# Designing a minibinder against a Planctomycetia DinB-like protein

The starting design was a 75-residue helical minibinder set against a DinB-like domain-containing protein from Planctomycetia.

Target sequence: MSDSANLQMAIDQITAARRYTKTLLEDIDQNDWFRQPVAGINHVAWQIGHLAMAQYGLVLFRQRGRKLEDTELMSSAFRKKFSRGTTPNQDPDFYPMIEEIHDVFERVYRQSMEELATYPLEQLNDPVEDPYAAYPTKLGCLIFCAHHEMLHAGQVGMLRRLLGSDPIR

Starting binder: VDDDEVDRLFVEYVRNGLNEKDLDKVRKAIDESDSENVDELYELLDSVSSSGDFSEEAVDEAIRKIQHILFLDDF

Predicted starting complex, target first:
């Protein structure tokens, strides 16, 4: 399969995963984003912030490093707030405003799609340091972004049921 | 001092020919950093300063290395 076809498949999977996440979120009241329906669970706000930082890391940083302009896209403080292993907090004052979390989530996606549209194919099979999962290349990071989003979308789906919404799947 | 400031100052240091004024700024930024990677940052800084190499290839590699220390996340 050509590099162009592999890139397009990764883009299609990222797009499909994001569409599913947004469908799950449509009828979750934003006032419920910090609710933990079970003690210690990663609430909706954490899931969305985490998806934003993961997409930045996999689709932008791993592909081209961090540009100075990326501070306007997602600050290092935001990134550290939603990193793996952080303990979620029910107090909304511990986090950025919901509008900011949603804005970062959307603008990271928008920037990712823009850069993927002009992606330099010659680097697609370049190795990455400390590869995540079985895909040790830049293409592998793109593929894992879709897989990682679907994993967290499944967790959002469970949160929907616990908060009283009907299942999507 | 956050990781973006450390990155910015290090990039200035390696792009401006490894001068002592820029080196002092990077050292101070690392000293004031709350990074868990302080030992790695000092090791890299020492390696770069000792090499005296500011060719385009060396600069690109140094920038890649510090960003790996500062910004690589696990998901």
């Amino acid at each position: 399969m050509s590099d162009s076809a592999n890139l397009q498949m990764a883009i299609d999977q990222i797009t499909a995963a994001r569409r599913y996440t947004k469908t799950l979120l449509e009828d979750i009241d934003q006032n419920d984003w910090f609710r933990q329906p079970v003690a210690g669970i990663n609430h909706v706000a954490w899931q969305i912030g985490h998806l934003a930082m993961a997409q930045y890391g996999l689709v932008l940083f791993r592909q081209r490093g961090r540009k100075l302009e990326d501070t306007e896209l997602m600050s290092s403080a935001f990134r550290k707030k939603f990193s793996r292993g952080t303990t979620p907090n029910q107090d909304p004052d511990f986090y950025p405003m919901i509008e900011e979390i949603h804005d970062v989530f959307e603008r990271v996606y928008r920037q990712s799609m823009e850069e993927l549209a002009t992606y330099p194919l010659e680097q697609l099979n370049d190795p990455v340091e400390d590869p995540y999962a079985a895909y040790p290349t830049k293409l592998g990071c793109l593929i894992f972004c879709a897989h990682h989003e679907m994993l967290h979308a499944g967790q959002v789906g469970m949160l929907r049921r616990l908060l009283g919404s009907d299942p999507i799947r | 001092v956050d990781d973006d400031e450390v990155d910015r100052l290090f990039v200035e240091y390696v792009r401006n020919g490894l001068n002592e004024k820029d080196l002092d700024k990077v050292r101070k930024a690392i000293d004031e950093s709350d990074s868990e990677n302080v030992d790695e940052l000092y090791e890299l800084l020492d390696s770069v300063s000792s090499s005296g190499d500011f060719s385009e290839e060396a600069v690109d590699e140094a920038i890649r290395k510090i960003q790996h220390i500062l910004f690589l996340d696990d998901f």

The binder met the target mainly through its fourth helix and tail. Its Gln67 and Phe71 lay against target Phe61 and Arg66, Leu72 against Phe61 and Arg62, and the terminal Phe75 among Met53, Ala54, Gly57, Leu58 and His148. From the first helix, binder Asp3 formed salt bridges with target Arg79 and Lys80, and Asp4 with Arg66.

Every structure and binding outcome here was computed, with nothing measured experimentally.

## 1. F71D

F71D was predicted to be tolerated, finishing about level with the start. In the binder's fourth helix, Asp71 gave up the ring's contact with target Phe61 and Arg66 for a salt bridge and backbone hydrogen bond to Arg79. The pose shifted, and binder Asp7 paired with target Arg66, so new charge pairs may have offset the lost packing. The starting design remained the running best.

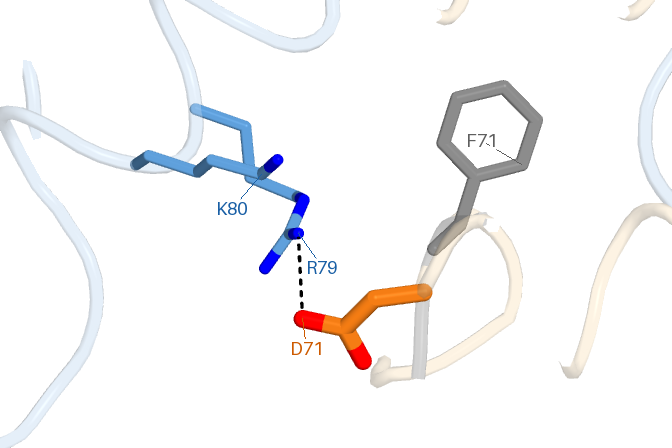
F71D near target Arg79 and Lys80, with the old binder laid onto the new pose, the old side chain gray, the new one orange and target residues blue. In every panel, a dashed line is a polar contact in that particular model; some don't hold up in repeat predictions, and the text doesn't count them.

## 2. H68Y/F75I

H68Y/F75I came out ahead in the prediction. In the fourth helix, Tyr68 traded histidine's hydrogen bonds to target Glu129 and Asp130 for contact with Phe61. At the tail's tip, Ile75 left target Gly57 but kept the other neighbors and added Tyr132 and Phe144. A branched hydrocarbon plausibly suited this largely nonpolar pocket, though neither substitution was tested alone. Both entered the running best.

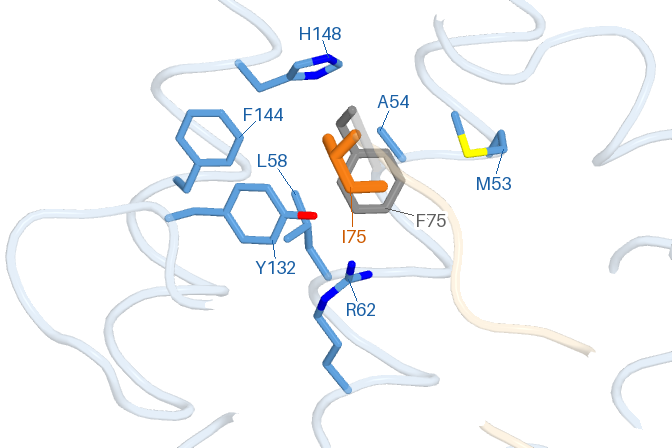
F75I among target Met53, Ala54, Leu58, Arg62, Tyr132, Phe144 and His148.

## 3. F71Y/L72K

F71Y/L72K was predicted to be severely damaging. Binder Tyr71 still rested on target Phe61 and Arg66, but Lys72, at the start of the tail, only grazed Phe61 and Arg62. The binder also lost its Arg64 salt bridge to target Glu129. Weaker packing at position 72 probably contributed, and the pair was dropped.

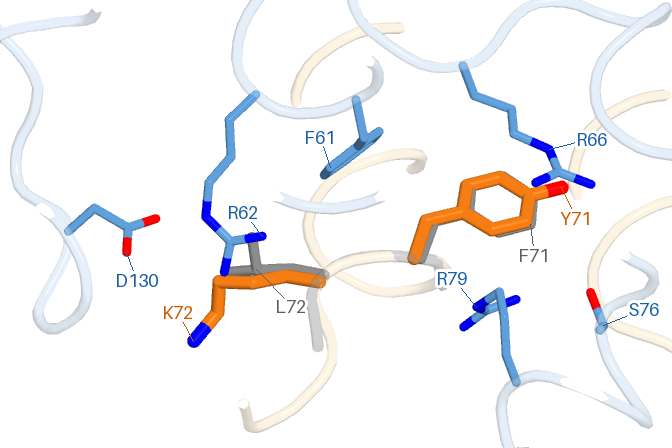
F71Y/L72K with target Phe61, Arg62, Arg66, Ser76, Arg79 and Asp130.

## 4. L72K

L72K alone fell behind the running best in the prediction. Lysine again made only faint contact where leucine had nestled against target Phe61 and Arg62. A flexible, positive side chain is likely a poor match for a phenyl ring beside an arginine. The milder loss suggested that F71Y had added to the damage in step 3. Leu72 stayed.

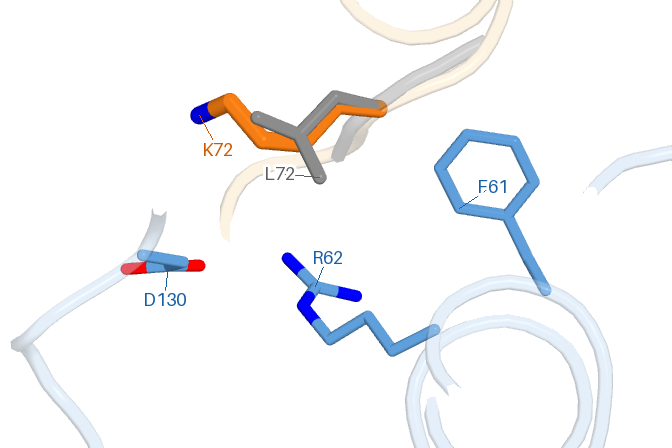
L72K beside target Phe61, Arg62 and Asp130.

## 5. N37D/E43S/F71Y

N37D/E43S/F71Y came out far behind in the prediction. Binder positions 37, in a loop, and 43, in the third helix, had no stable target contact before or after. Tyr71 added contact with target Arg79 and hydrogen bonds to Arg66 and Ser76, yet binder Asp73 and Ile75 both lost Met53, and Ile75 lost Phe144. A loosened tail may have outweighed the new bonds. None of the substitutions was kept.

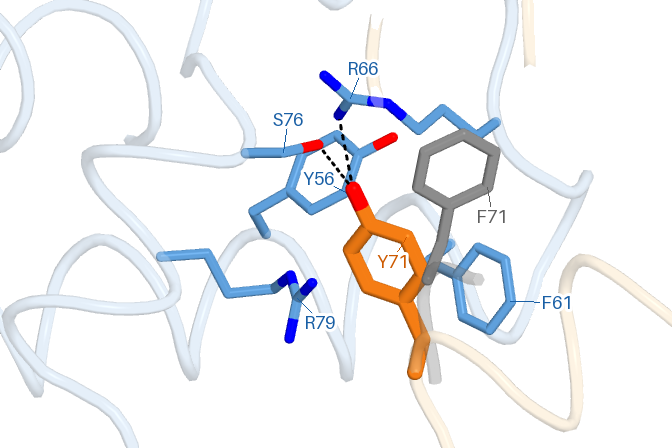
F71Y with target Tyr56, Phe61, Arg66, Ser76 and Arg79.

## 6. F71V

F71V was predicted to be strongly damaging and was discarded. Binder Val71 still touched target Phe61 and Arg66 and gained a backbone hydrogen bond to Arg79, but binder Asp3 lost its bridge to Arg79 and Ile75 lost Phe144. Valine presumably covered less surface than a ring, without the compensating charge that aspartate had offered in step 1.

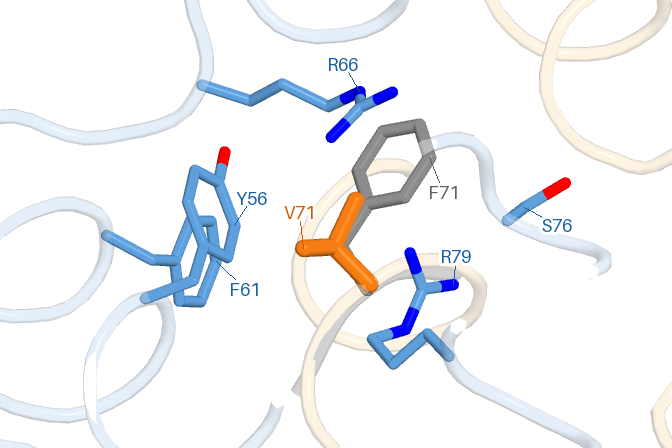
F71V amid target Tyr56, Phe61, Arg66, Ser76 and Arg79.

## 7. Q67E

Q67E came out behind in the prediction. In the binder's fourth helix, Gln67 had touched target Phe61 and Arg66 and hydrogen-bonded to the Arg66 backbone. Glu67 kept only the packing against Arg66. Glutamine's amide can donate a hydrogen bond to a backbone carbonyl and a carboxylate cannot, which likely explained the loss. Gln67 was retained.

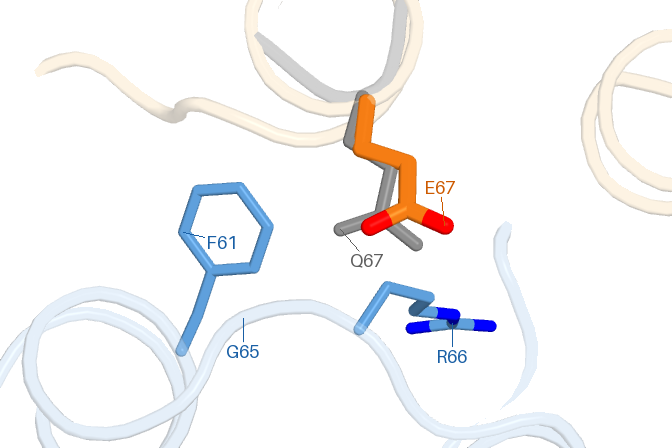
Q67E next to target Phe61, Gly65 and Arg66.

## 8. D3G/D4E/D74S

D3G/D4E/D74S was predicted to do heavy damage. In the binder's first helix, Gly3 forfeited the salt bridges to target Arg79 and Lys80, while Glu4 preserved aspartate's contacts with Arg66, Thr71 and Ser76. In the tail, Ser74 replaced glancing contacts with a backbone hydrogen bond to target Arg84. Losing the charge at position 3 was a plausible cause, but it was not isolated. The running best stood.

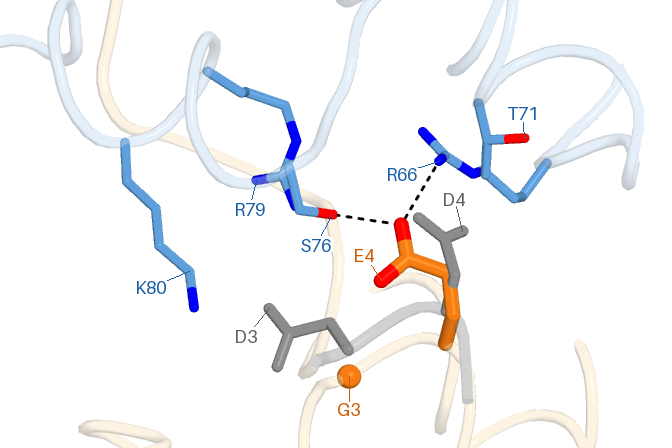
D3G/D4E near target Arg66, Thr71, Ser76, Arg79 and Lys80.

## 9. D73P/I75F

With D73P/I75F, the design trailed in the prediction. Binder Phe75 touched the same target residues as isoleucine had. Pro73 lay against target Met53, Gly57 and Arg79, but lacked aspartate's salt bridge to Arg79, hydrogen bond to Ser83 and backbone bond to Arg62. Those losses, or proline's constraint on the tail, may have been responsible. Neither substitution was carried forward.

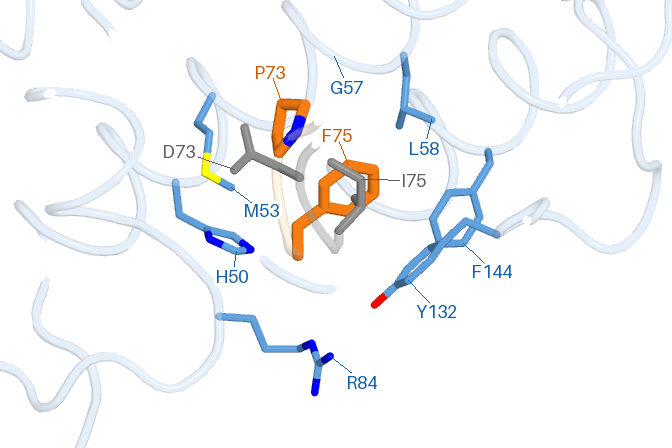
D73P/I75F with target His50, Met53, Gly57, Leu58, Arg84, Tyr132 and Phe144.

## 10. D7Y/Y68R/F71Y

D7Y/Y68R/F71Y was predicted to be advantageous. Binder Asp7, in the first helix, had made no lasting contact, whereas Tyr7 leaned on target Arg66 and Leu68 and hydrogen-bonded to the Arg66 backbone. Binder Arg68 largely let go of target Phe61, and Tyr71 added contact with Arg79 and a hydrogen bond to Arg66.

Since F71Y had accompanied large losses in steps 3 and 5, the new foothold at position 7 was an appealing explanation, though an unproven one. The running best took all three substitutions.

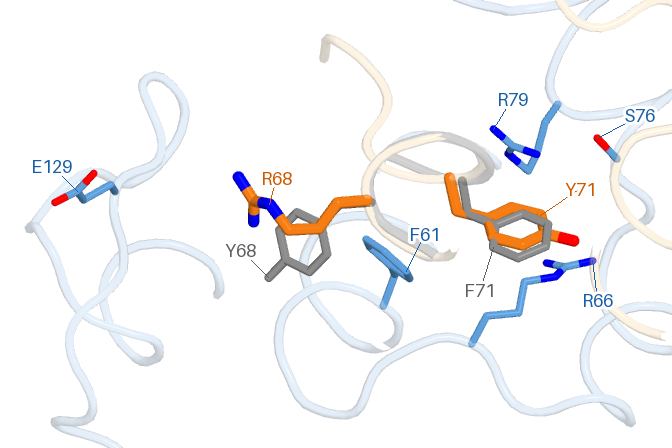
Y68R/F71Y with target Phe61, Arg66, Ser76, Arg79 and Glu129.

## 11. V11S/L70Y

V11S/L70Y finished far behind in the prediction and was set aside. Binder position 11, in the first helix, had no steady target contact either way, and Tyr70, in the fourth, kept leucine's backbone hydrogen bond to target Arg79. Elsewhere, binder Tyr7 lost its packing against target Arg66, and Gln67 left Gly65. The effect seemed indirect, perhaps through the binder's own helix packing.

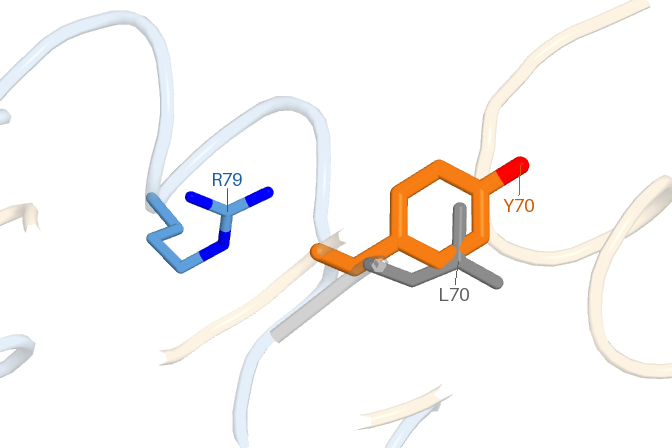
L70Y beside target Arg79.

## 12. D3Y/L70D

D3Y/L70D was predicted to be very damaging. Binder Tyr3 lost the salt bridge to target Lys80, while Asp70 gained one to Arg79. The pose shifted, and binder Asp4 came away from target Arg66, Thr71 and Ser76. The new charge pair apparently could not make up for dislodging the first helix. The running best was unchanged.

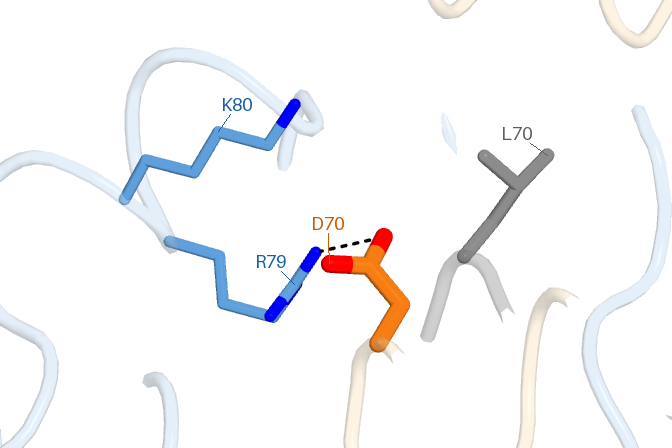
L70D near target Arg79 and Lys80.

## 13. D73Y

D73Y came out ahead in the prediction and became the running best. In the binder's tail, Tyr73 surrendered the salt bridge to target Arg79 but lay against Met53, Gly57 and Arg79, hydrogen-bonded to the backbones of Met53 and Gly57, and kept the backbone bond to Arg62. Glycine's lack of a side chain probably left room for the ring and let the hydroxyl reach the helix backbone. Pro73 had touched the same residues without offering such bonds.

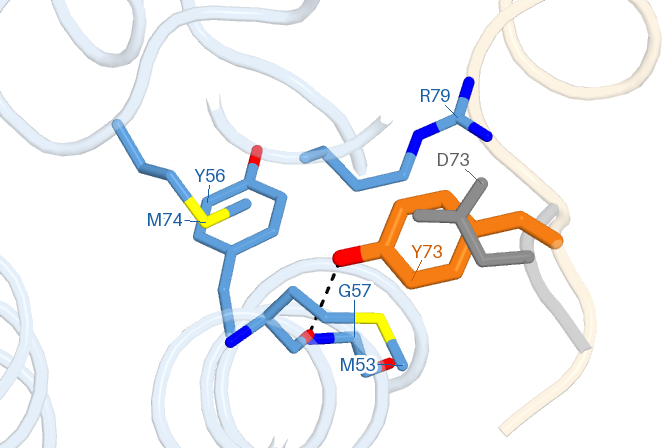
D73Y with target Met53, Tyr56, Gly57, Met74 and Arg79.

## 14. D4E/I75F

D4E/I75F lagged far behind in the prediction. Binder Glu4 held the salt bridge to target Arg66 but lost aspartate's close fit against Ser75 and Ser76, while Phe75 added Phe144 to isoleucine's contacts. Binder Tyr7 no longer lay against target Arg66, and Val11 left Leu68. The longer acid may have displaced the first helix, although the bulkier tail residue could also have contributed. Both were dropped.

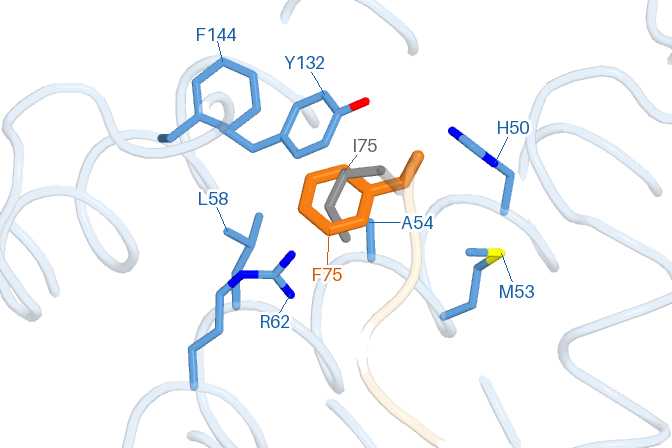
I75F among target His50, Met53, Ala54, Leu58, Arg62, Tyr132 and Phe144.

## 15. L70E

L70E was predicted to be highly damaging. Binder Leu70 had only brushed target Arg79, and Glu70 made a backbone hydrogen bond to it, so the local contacts did not explain the result. Farther off, binder Leu72 lost target Phe61 and Tyr73 lost its backbone bond to Arg62. Leucine may have supported the binder's fold, which would also fit steps 11 and 12. It was kept.

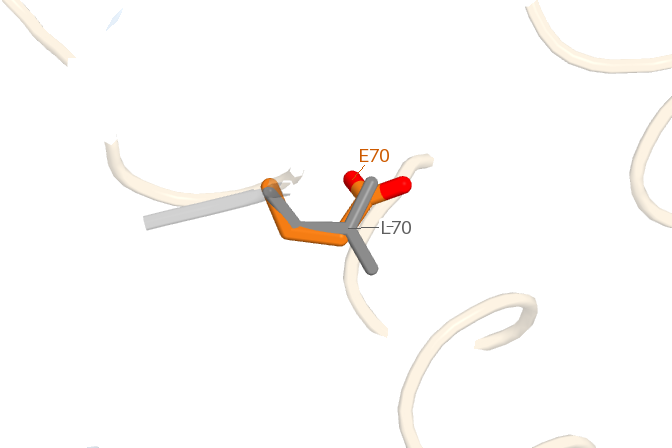
L70E, with no target residue close enough to be drawn.

## 16. D4S

D4S came out far behind in the prediction and was not adopted. Binder Asp4 had bridged to target Arg66, fitted against Thr71, Ser75 and Ser76, and hydrogen-bonded to Ser76. Ser4 retained only the Thr71 contact. A short, charged side chain seemed to hold this end of the first helix in a way a small neutral one could not.

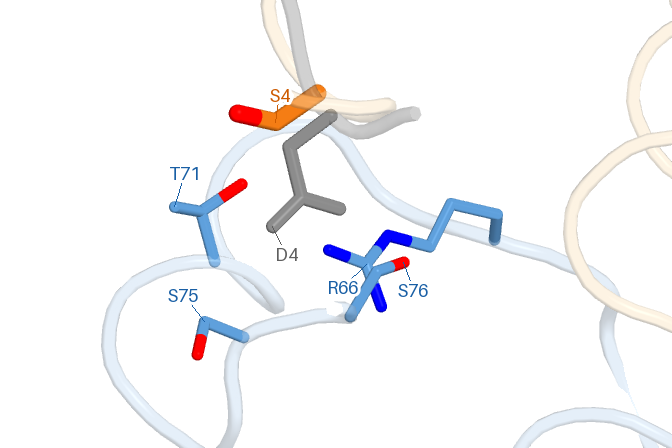
D4S with target Arg66, Thr71, Ser75 and Ser76.

## What the predictions favor

The best design overall came from step 13 and differed from the start by D7Y/H68R/F71Y/D73Y/F75I. It came out far ahead of the start in the prediction, with a confidently modelled interface.

Final binder: VDDDEVYRLFVEYVRNGLNEKDLDKVRKAIDESDSENVDELYELLDSVSSSGDFSEEAVDEAIRKIQRILYLYDI

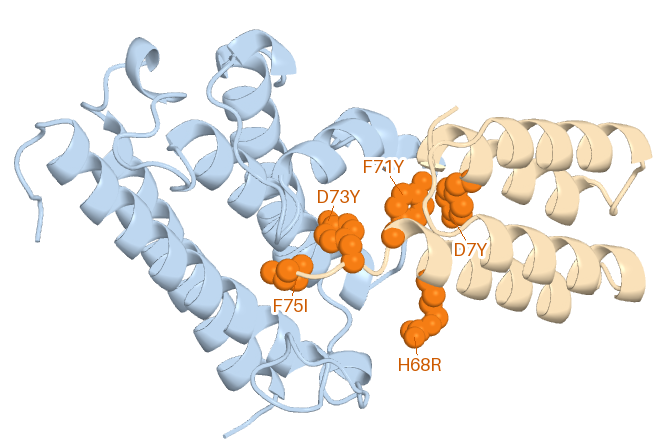
The whole final complex, with the target pale blue, the binder pale orange and side chains that differ from the start as orange spheres.

The predictions favor a binder that holds the target's Phe61 and Arg66 region from several sides. That means a short acid at binder position 4, an amide at 67 and leucine at 72, each supported by a single substitution. A ring at 71 beats valine, though tyrosine shows no clear edge over phenylalanine and aspartate is tolerated in a shifted pose. In the tail, tyrosine at 73 is favored for reaching the target's Met53 and Gly57 backbone.

Evidence from combined substitutions also points to aspartate at binder position 3 facing target Lys80, tyrosine at 7 against Arg66 and Leu68, and isoleucine at 75 in the pocket around Ala54, Leu58, Tyr132 and His148.

The changes to avoid in the binder are serine at 4, glutamate at 67, valine at 71, lysine at 72 and replacing Leu70, however little it touches the target. Although this target face is rich in arginine, the predictions do not reliably reward extra acids, favoring instead close packing and hydrogen bonds to its backbone.